The target is a winged helix-turn-helix transcriptional regulator from Eubacteriales: MTQKNDFYDENAELLKALSNPTRLKIICLLSENKCNVVSIETSLGIKQSNISRQLFVLKSAGIVKGEREGNEIFYEIINEKVIRLVNCLEN

The starting binder is a 116-residue nanobody (VHH): QVQLVESGGGLVRTGGSLRLSCAASGSISSMGAVKWYRQAPGLQREWIATIRNRFKPEYASSVEGRFTGSRENEETVYLYLNNLEPEDTAVYYCEVFSIETHEPYWGQGTQVTVSS

Modelled complex:
């Protein structure tokens, strides 16, 4: 019972983080390769401030992380379940 | 400019093996996820595998256990086709999504023909 409740609570939070068109677009893009904010802005045509806000939500949900590479921060998906979900939605 | 070339197709007997390659060239030196598709005459294009940089490859159930994808380097990915059957006869394509150009790219395809 307790393990089942943790399962549902955790996955509901995961799904909430993905249940936004902009965040889903970001996740699909990141599933192809890691990106910095500028590349995400260019790909999606969405302003950097909005992208940063959405990345914060995804980071807080444990879906992505940011890593410094030189003078830039690159984001990548770290949750294997999310990669599987993207594959299911695409194929 | 990203240019993709699939190669390694050919004629093999049932039970045979082939190694397909998907190579990118031009000013872009890095591939993200690479997806493999195939299309037999008169059928829709079928997804068969996705090779990712940091995650295990994913396969369609029709090829799982027989096909294995691997990344050679940032510009080349292989797809090993083992225990081939006549039903595997198709043109095989790779697709790479380019972050730099914001578009997917496809190669011209490589023909695989499996005879009895």
């Amino acid at each position: 019972m307790t393990q089942k409740n943790d399962f549902y609570d955790e996955n509901a939070e995961l799904l909430k983080a993905l249940s936004n068109p902009t965040r889903l677009k970001i996740i699909c893009l990141l599933s192809e390769n890691k990106c910095n904010v500028v590349s995400i802005e260019t790909s999606l045509g969405i302003k950097q401030s909005n992208i940063s806000r959405q990345l914060f939500v995804l980071k807080s949900a444990g879906i992505v992380k940011g890593e410094r590479e030189g003078n830039e921060i690159f984001y990548e998906i770290i949750n294997e379940k999310v990669i599987r979900l993207v594959n299911c939605l695409e194929n | 400019q990203v240019q993709l070339v699939e190669s390694g197709g050919g004629l093999v007997r049932t039970g045979g093996s082939l190694r397909l390659s998907c190579a990118a060239s031009g000013s872009i030196s890095s591939m993200g996820a690479v997806k493999w598709y195939r299309q037999a005459p008169g059928l829709q294009r079928e997804w068969i595998a996705t090779i990712r940089n940091r995650f295990k490859p994913e396969y369609a159930s029709s090829v799982e256990g027989r096909f294995t994808g691997s990344r050679e380097n940032e510009e080349t990915v292989y797809l090993y086709l083992n225990n081939l059957e006549p039903e595997d006869t198709a043109v095989y394509y790779c697709e790479v999504f380019s972050i730099e150009t914001h578009e997917p790219y496809w190669g011209q395809g490589t023909q695989v023909t499996v005879s009895s």

Residues are numbered sequentially along each chain, not by an antibody scheme. All structures and binding effects here are computed predictions, and none has been measured.

At the starting site, the binder's CDR2 does much of the work. Its R52 rests against the target's helical I83, R54 forms a salt bridge with E76 on a strand, F55 lies against I77, E80 and I83, and E58 hydrogen-bonds to N87. Elsewhere on the binder, K35 in CDR1 pairs with the target's E90, framework W47 meets its N91, and I99 in CDR3 touches its L29. Each step mutates the current lead, the best design so far, and is compared with it.

## Step 1: F97Y/I99Q

In the binder's CDR3, F97 has no lasting contact with the target, while I99 touches the target's L29. Is F97Y/I99Q predicted to make a better binder?

No, a far worse one. The variant cannot be placed reliably on the target. A polar glutamine may suit L29 less than isoleucine does, but the hydroxyl added at position 97 could also be responsible. The starting design remains the current lead.

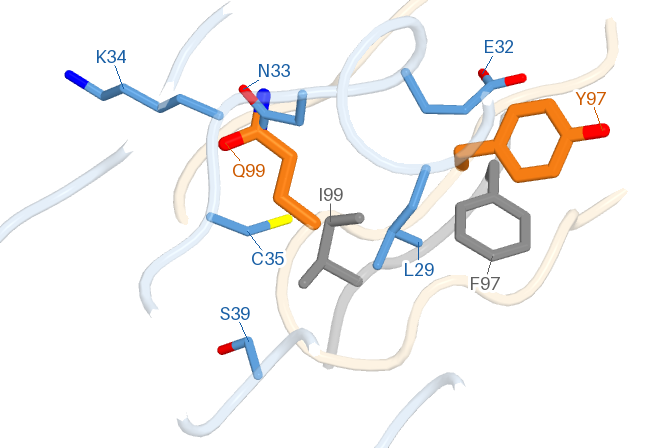
F97Y/I99Q is overlaid on the earlier pose near the target's L29, E32 and N33, with old side chains gray, new ones orange and target residues blue. In every panel, a dashed line is a polar contact in that particular model; the text counts only contacts that most of the models share.

## Step 2: G32L

The binder's G32, in CDR1, only grazes the target's E32. Is the expected effect of G32L on affinity enhancing, neutral or detrimental?

Strongly detrimental. No dependable binding arrangement emerges, and the mutation is dropped. Leucine may crowd the interface, or the loop may need a backbone shape that glycine adopts more easily.

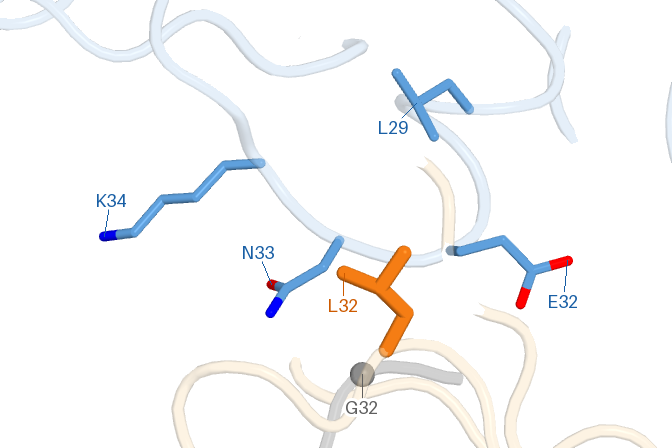
G32L is overlaid on the earlier pose beside the target's L29, E32, N33 and K34.

## Step 3: A33K/H102F

The binder's A33, in CDR1, brushes the target's E32, and H102 in CDR3 makes no consistent contact. How would you describe the predicted impact of A33K/H102F on binding?

Positive, most likely, and this becomes the current lead. The binder's K33 forms a salt bridge with the target's E90, lies against E32 and makes a backbone hydrogen bond to it. The new F102 settles against the target's K25, C28, L29 and L44, a largely nonpolar helical surface well suited to an aromatic ring. Either mutation, or both, could explain the gain.

Other binder residues adjust too. K35 gains a hydrogen bond to the target's N91, R52 now leans on E32, and I99 trades its contact with L29 for a backbone hydrogen bond to S43.

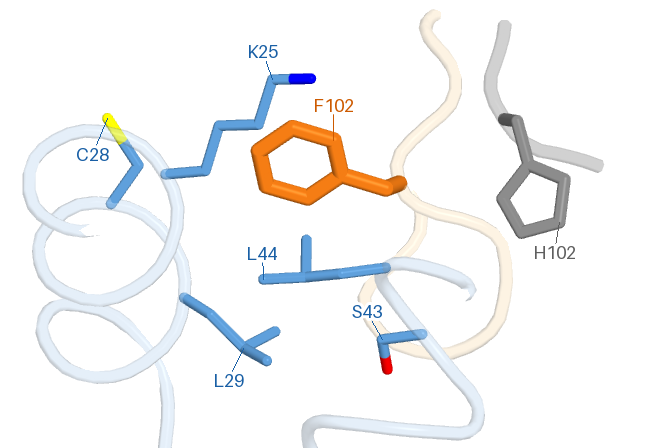
H102F is shown with the target's K25, C28, L29 and L44, with the old binder overlaid on the new pose.

## Step 4: N53G

The binder's N53, in CDR2, sits against the target's E32 and makes hydrogen bonds with it that involve the backbone. Would you expect the binder to attach better after N53G?

No, it is predicted to attach much less well, and its position on the target becomes uncertain. Glycine removes the side chain and loosens the loop, which probably undermines the close fit at E32. The current lead keeps N53.

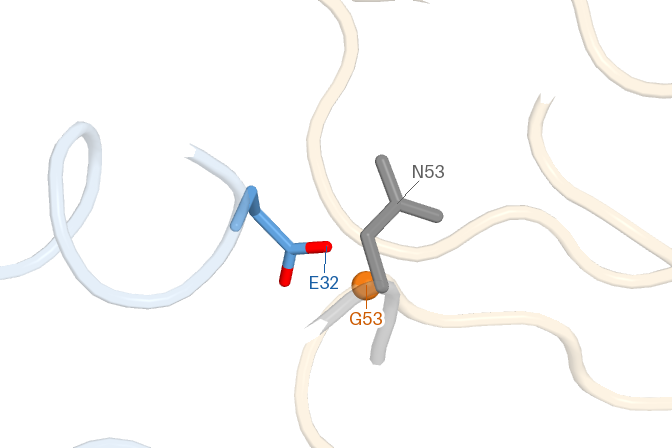
N53G is shown next to the target's E32.

## Step 5: T50I/R54G

In CDR2, the binder's T50 just reaches the target's N91. R54 lies along the target's S31, E32, N33 and K34 and forms a salt bridge with E76. What is the predicted binding outcome of T50I/R54G?

A large reduction, with no convincing model of the complex. Glycine can supply neither arginine's charge nor its long contact surface, and isoleucine puts a nonpolar group near a polar amide. Both are plausible costs, and neither mutation is kept.

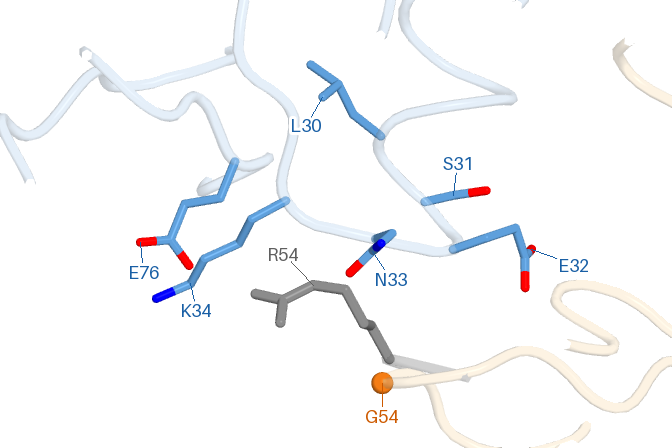
R54G is overlaid on the earlier pose near the target's S31, E32, N33, K34 and E76.

## Step 6: F55R

The binder's F55, in CDR2, covers the target's S31, I77, E80 and I83. Is the binder expected to bind better with F55R?

No, far worse. The variant finds no well-defined placement and is set aside. Although arginine could in principle pair with E80, the neighboring isoleucines probably favor a nonpolar ring over a charge that is costly to bury.

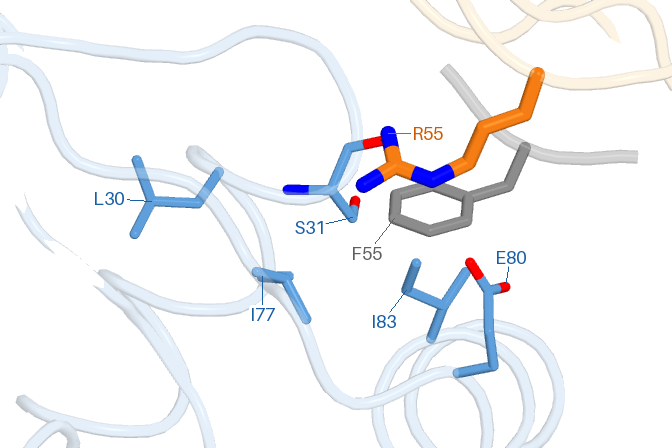
F55R is shown among the target's S31, I77, E80 and I83.

## Step 7: R52K/E100D

The binder's R52 forms salt bridges with the target's E32 and E90, hydrogen-bonds to S31 and N87, and touches I83. E100, in CDR3, only skims the target's T42 and S43. Does R52K/E100D make a better binder in the prediction?

No, a much worse one, with no trustworthy pose, so the current lead stands. Both mutations preserve charge, but lysine lacks the broad guanidinium group that lets arginine engage several partners at once. That is a likely cause, though the shorter acid at position 100 may contribute.

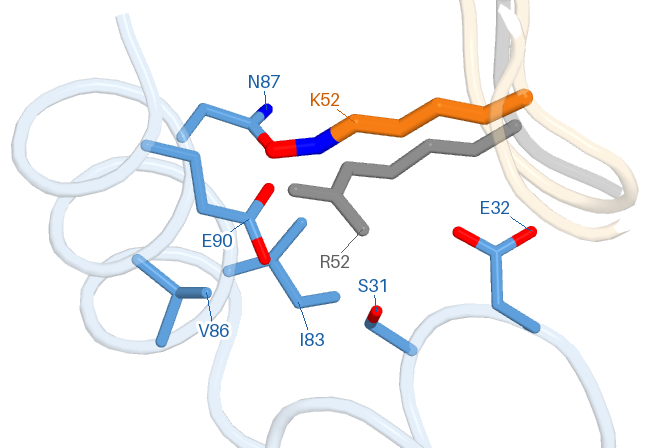
R52K is shown facing the target's S31, E32, N87 and E90.

## Step 8: F55I/E58Q

The binder's F55 lies over the target's S31, I77, E80 and I83, and E58, also in CDR2, rests on and hydrogen-bonds to N87. Would you class F55I/E58Q as enhancing, neutral or detrimental to predicted affinity?

Severely detrimental. How the variant would sit on the target is unclear, and it is discarded. Isoleucine is nonpolar, but its shorter, branched shape may not cover what the ring does. The loss of charge at position 58 cannot be judged separately.

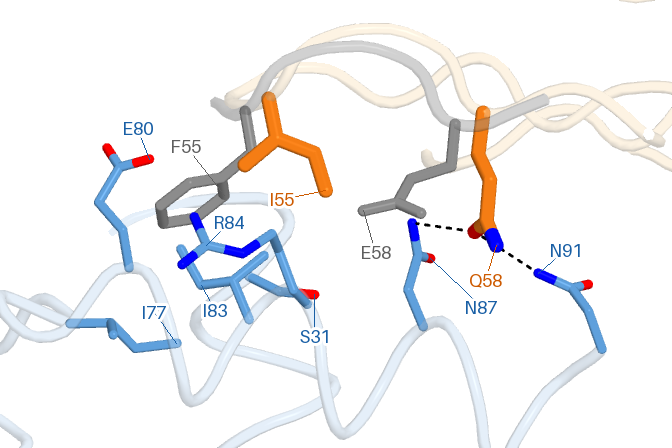
F55I/E58Q is shown with the target's I77, E80, I83 and N87.

## Step 9: F55M/E58D

The same binder residues change again: F55 on the patch around the target's I77 and I83, and E58 at its N87. What impact would you expect F55M/E58D to have on binding?

Negative, most likely, though the predicted loss is smaller than in step 8. M55 still touches the target's E80 and I83 but gives up S31 and I77. The shorter D58 loses the hydrogen bond and hardly reaches N87. Flexible methionine may be a partial substitute for the ring, but the current lead keeps both original residues.

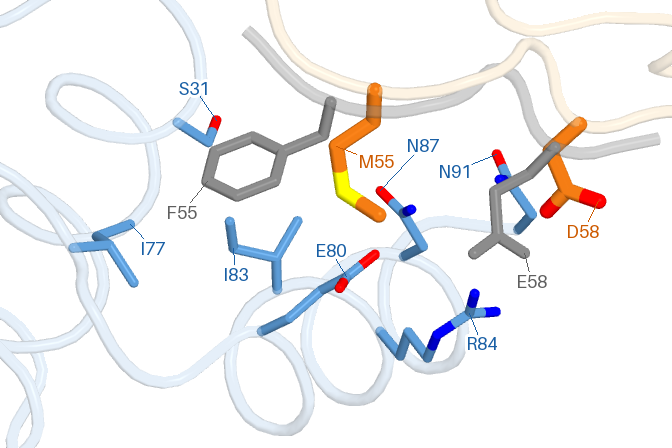
F55M/E58D is shown with the target's S31, I77, E80, I83 and N87.

## Step 10: N53K/F97K

The binder's N53 is hydrogen-bonded to the target's E32, while F97 still has no stable partner on the target. Can you say whether the binder is predicted to attach better after N53K/F97K?

No, it attaches far less well in the model, with no settled orientation, and the pair is rejected. A nearby glutamate does not guarantee a place for lysine. As with glycine, the fit provided by the compact asparagine may be lost, and a charge at position 97 could also disturb CDR3.

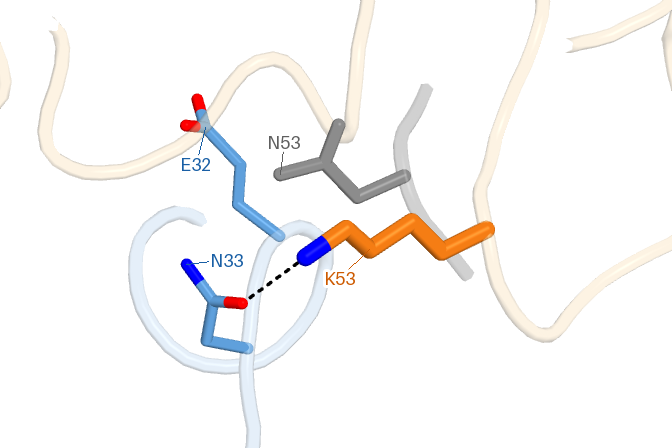
N53K is shown beside the target's E32 and N33.

## Step 11: T50Q/E58T

The binder's T50 makes only slight contact with the target's N91, and E58 hydrogen-bonds to N87. What is the computed binding outcome of T50Q/E58T?

An improvement, and the variant becomes the current lead. Q50 hydrogen-bonds to both N87 and N91 of the target, while T58 touches them only lightly. Glutamine is longer than threonine, and its amide can both donate and accept hydrogen bonds, which suits asparagine partners. It appears to take over from E58 at N87, although the gain belongs to the pair.

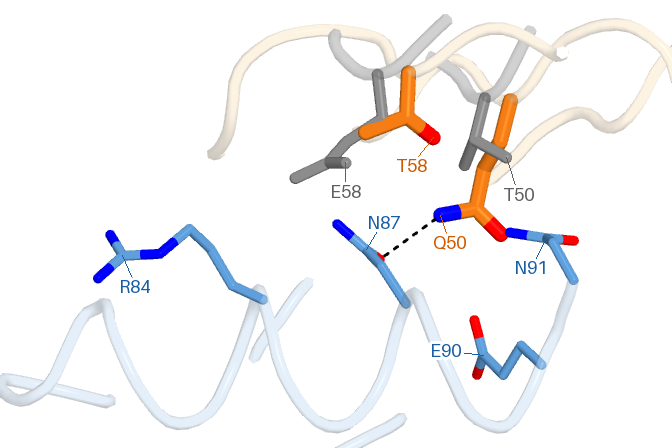
T50Q/E58T is shown near the target's N87, E90 and N91.

## Step 12: P104N

The binder's P104, in CDR3, has no persistent contact with the target. Is binding predicted to be better with P104N?

Yes, better, and the mutation joins the current lead. N104 also stays clear of the target, so direct contact does not explain the result. Elsewhere, the binder's F97 gains contact with the target's E32, and R52 loses its hydrogen bond to S31. Removing proline's constraint may let CDR3 settle differently.

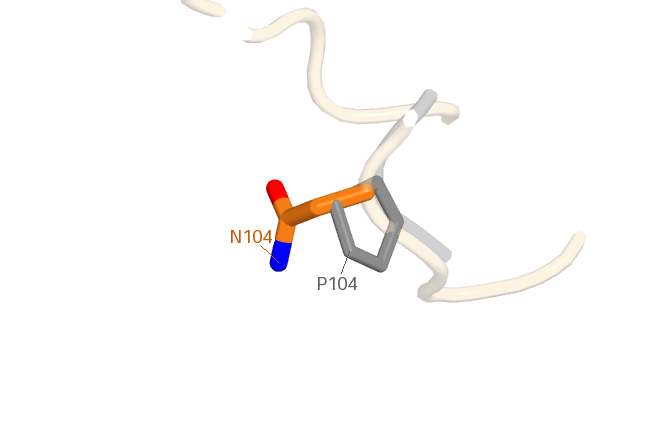
P104N is shown with no target residue close enough to be drawn.

## Step 13: R52N/I99T

The binder's R52 lies against the target's S31, pairs with E32 and E90, and hydrogen-bonds to N87. I99 rests on the target's E32 and N33 and makes a backbone hydrogen bond to S43. Should we expect R52N/I99T to make a better binder?

No, a far worse one is predicted, without a reliable docking position. Short, neutral asparagine cannot form arginine's salt bridges, and threonine offers less nonpolar surface than isoleucine. Either could matter, and neither is carried forward.

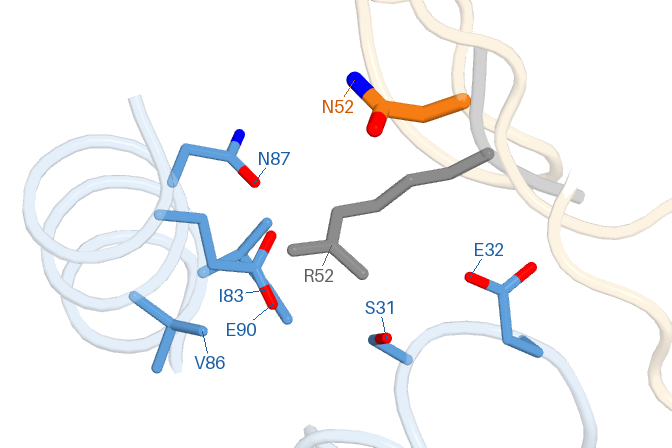
R52N is shown facing the target's S31, E32, N87 and E90.

## Step 14: K33Q/F97H

The binder's K33 contacts the target's E32 and forms a salt bridge with E90, while F97 now lies against C28, L29 and E32. Is the modelled effect of K33Q/F97H on affinity enhancing, neutral or detrimental?

Heavily detrimental. The complex loses any clear geometry, and the current lead is unchanged. Glutamine removes the charge facing E90, and histidine brings a more polar ring to C28 and L29. Both seem unfavorable, but their shares are unknown.

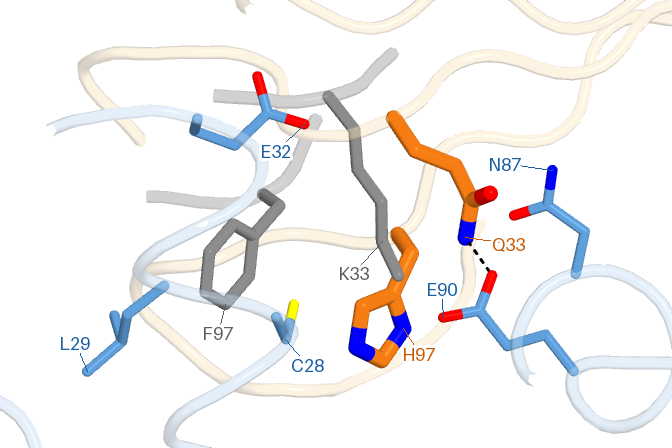
K33Q/F97H is shown with the target's C28, L29, E32 and E90.

## Step 15: Q50Y/E100M

The binder's Q50 hydrogen-bonds to the target's N87 and N91, and E100 sits at the fringe of T42 and S43. How would you describe the expected impact of Q50Y/E100M on binding?

Very negative, most likely. No credible pose is found, and both mutations are dropped. Tyrosine can form hydrogen bonds, but its rigid ring may not fit where glutamine does. The effect of making position 100 nonpolar is not isolated.

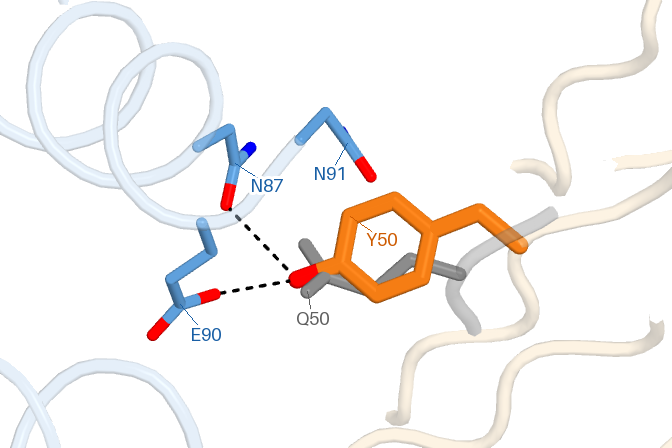
Q50Y is shown near the target's N87, E90 and N91.

## Step 16: R52Q

The binder's R52 touches the target's S31 and links E32, E90 and N87. Is the binder predicted to attach better after R52Q?

No, it attaches much less well in the model, so R52 stays. Q52 keeps the hydrogen bond to N87 but loses the salt bridges. The binder's K33 also stops resting against the target's E32, and K35 loses a hydrogen bond to the E90 backbone, while R54 gains one to the L30 backbone.

This lone mutation shows that the predictions depend on arginine here. Together with the lysine and asparagine variants, it suggests that both charge and shape count.

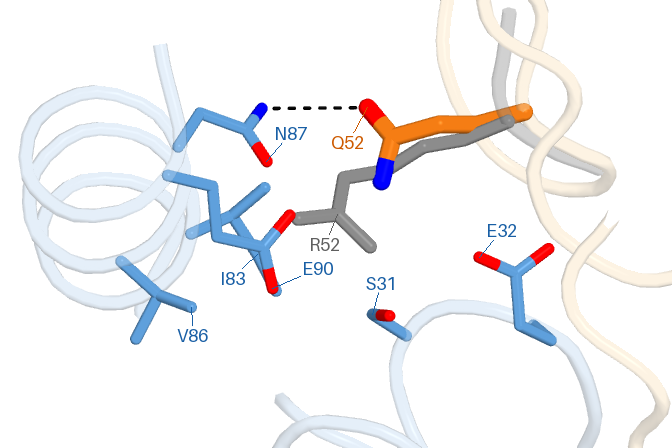
R52Q is shown among the target's S31, E32, N87 and E90.

## Step 17: Q50H/F102V

The binder's Q50 links the target's N87 and N91, and F102 covers its K25, C28, L29 and L44. What is the expected binding outcome of Q50H/F102V?

A steep reduction, with the binder's placement left in doubt. Valine is probably too small to span the patch, and histidine may not reproduce glutamine's hydrogen-bond geometry. The two effects cannot be separated, and the current lead stands.

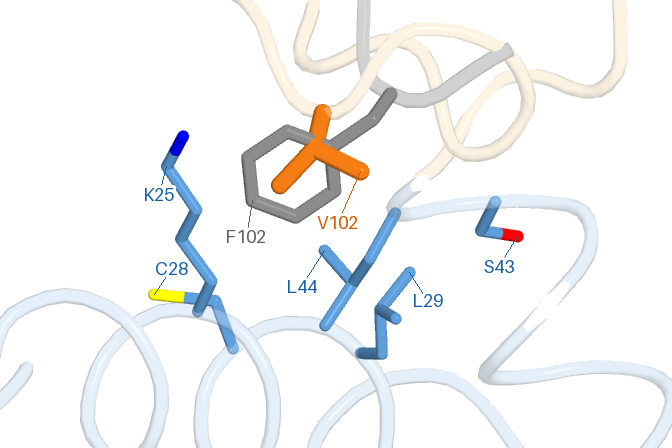
F102V is shown against the target's K25, C28, L29 and L44.

## The overall best design

The best design comes from step 12 and carries A33K/T50Q/E58T/H102F/P104N. It is predicted to bind far better than the start, with a confidently modelled interface.

Its sequence is: QVQLVESGGGLVRTGGSLRLSCAASGSISSMGKVKWYRQAPGLQREWIAQIRNRFKPTYASSVEGRFTGSRENEETVYLYLNNLEPEDTAVYYCEVFSIETFENYWGQGTQVTVSS

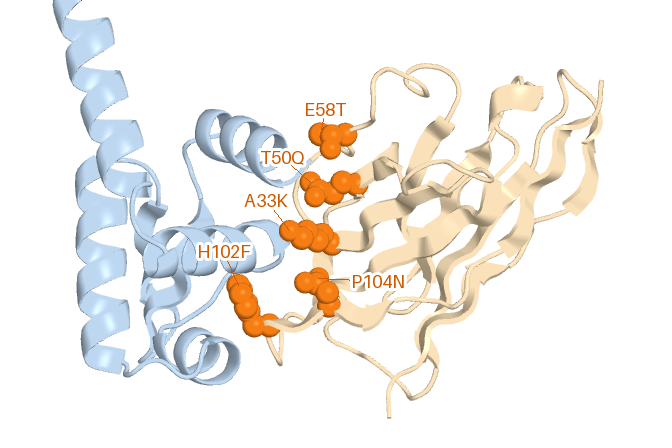
The whole final complex is shown with the target pale blue, the binder pale orange and side chains that differ from the start as orange spheres.

## What this target wants from a binder

The predictions favor positive charge facing the target's glutamates: the binder's R52 between E32 and E90, K33 at E90, and R54 at E76, despite its closeness to the target's like-charged K34. They also favor amides at polar spots, with the binder's N53 at the target's E32 and Q50 at N87 and N91. The binder's K35 and W47 add support at N91.

On the less polar surfaces, the predictions favor phenylalanine: the binder's F102 over the target's K25, C28, L29 and L44, F97 beside C28 and L29, and F55 against S31 and I83. The binder's I99 adds contact with the target's E32 and N33 and a backbone hydrogen bond to S43. Away from the contact surface, asparagine is preferred to proline at binder position 104.

The clearest changes to avoid, each tried alone, are G32L, N53G, F55R and R52Q. Paired mutations further caution against shrinking the phenylalanines or making them polar, removing the charge at binder positions 33 or 54, and putting a ring at position 50.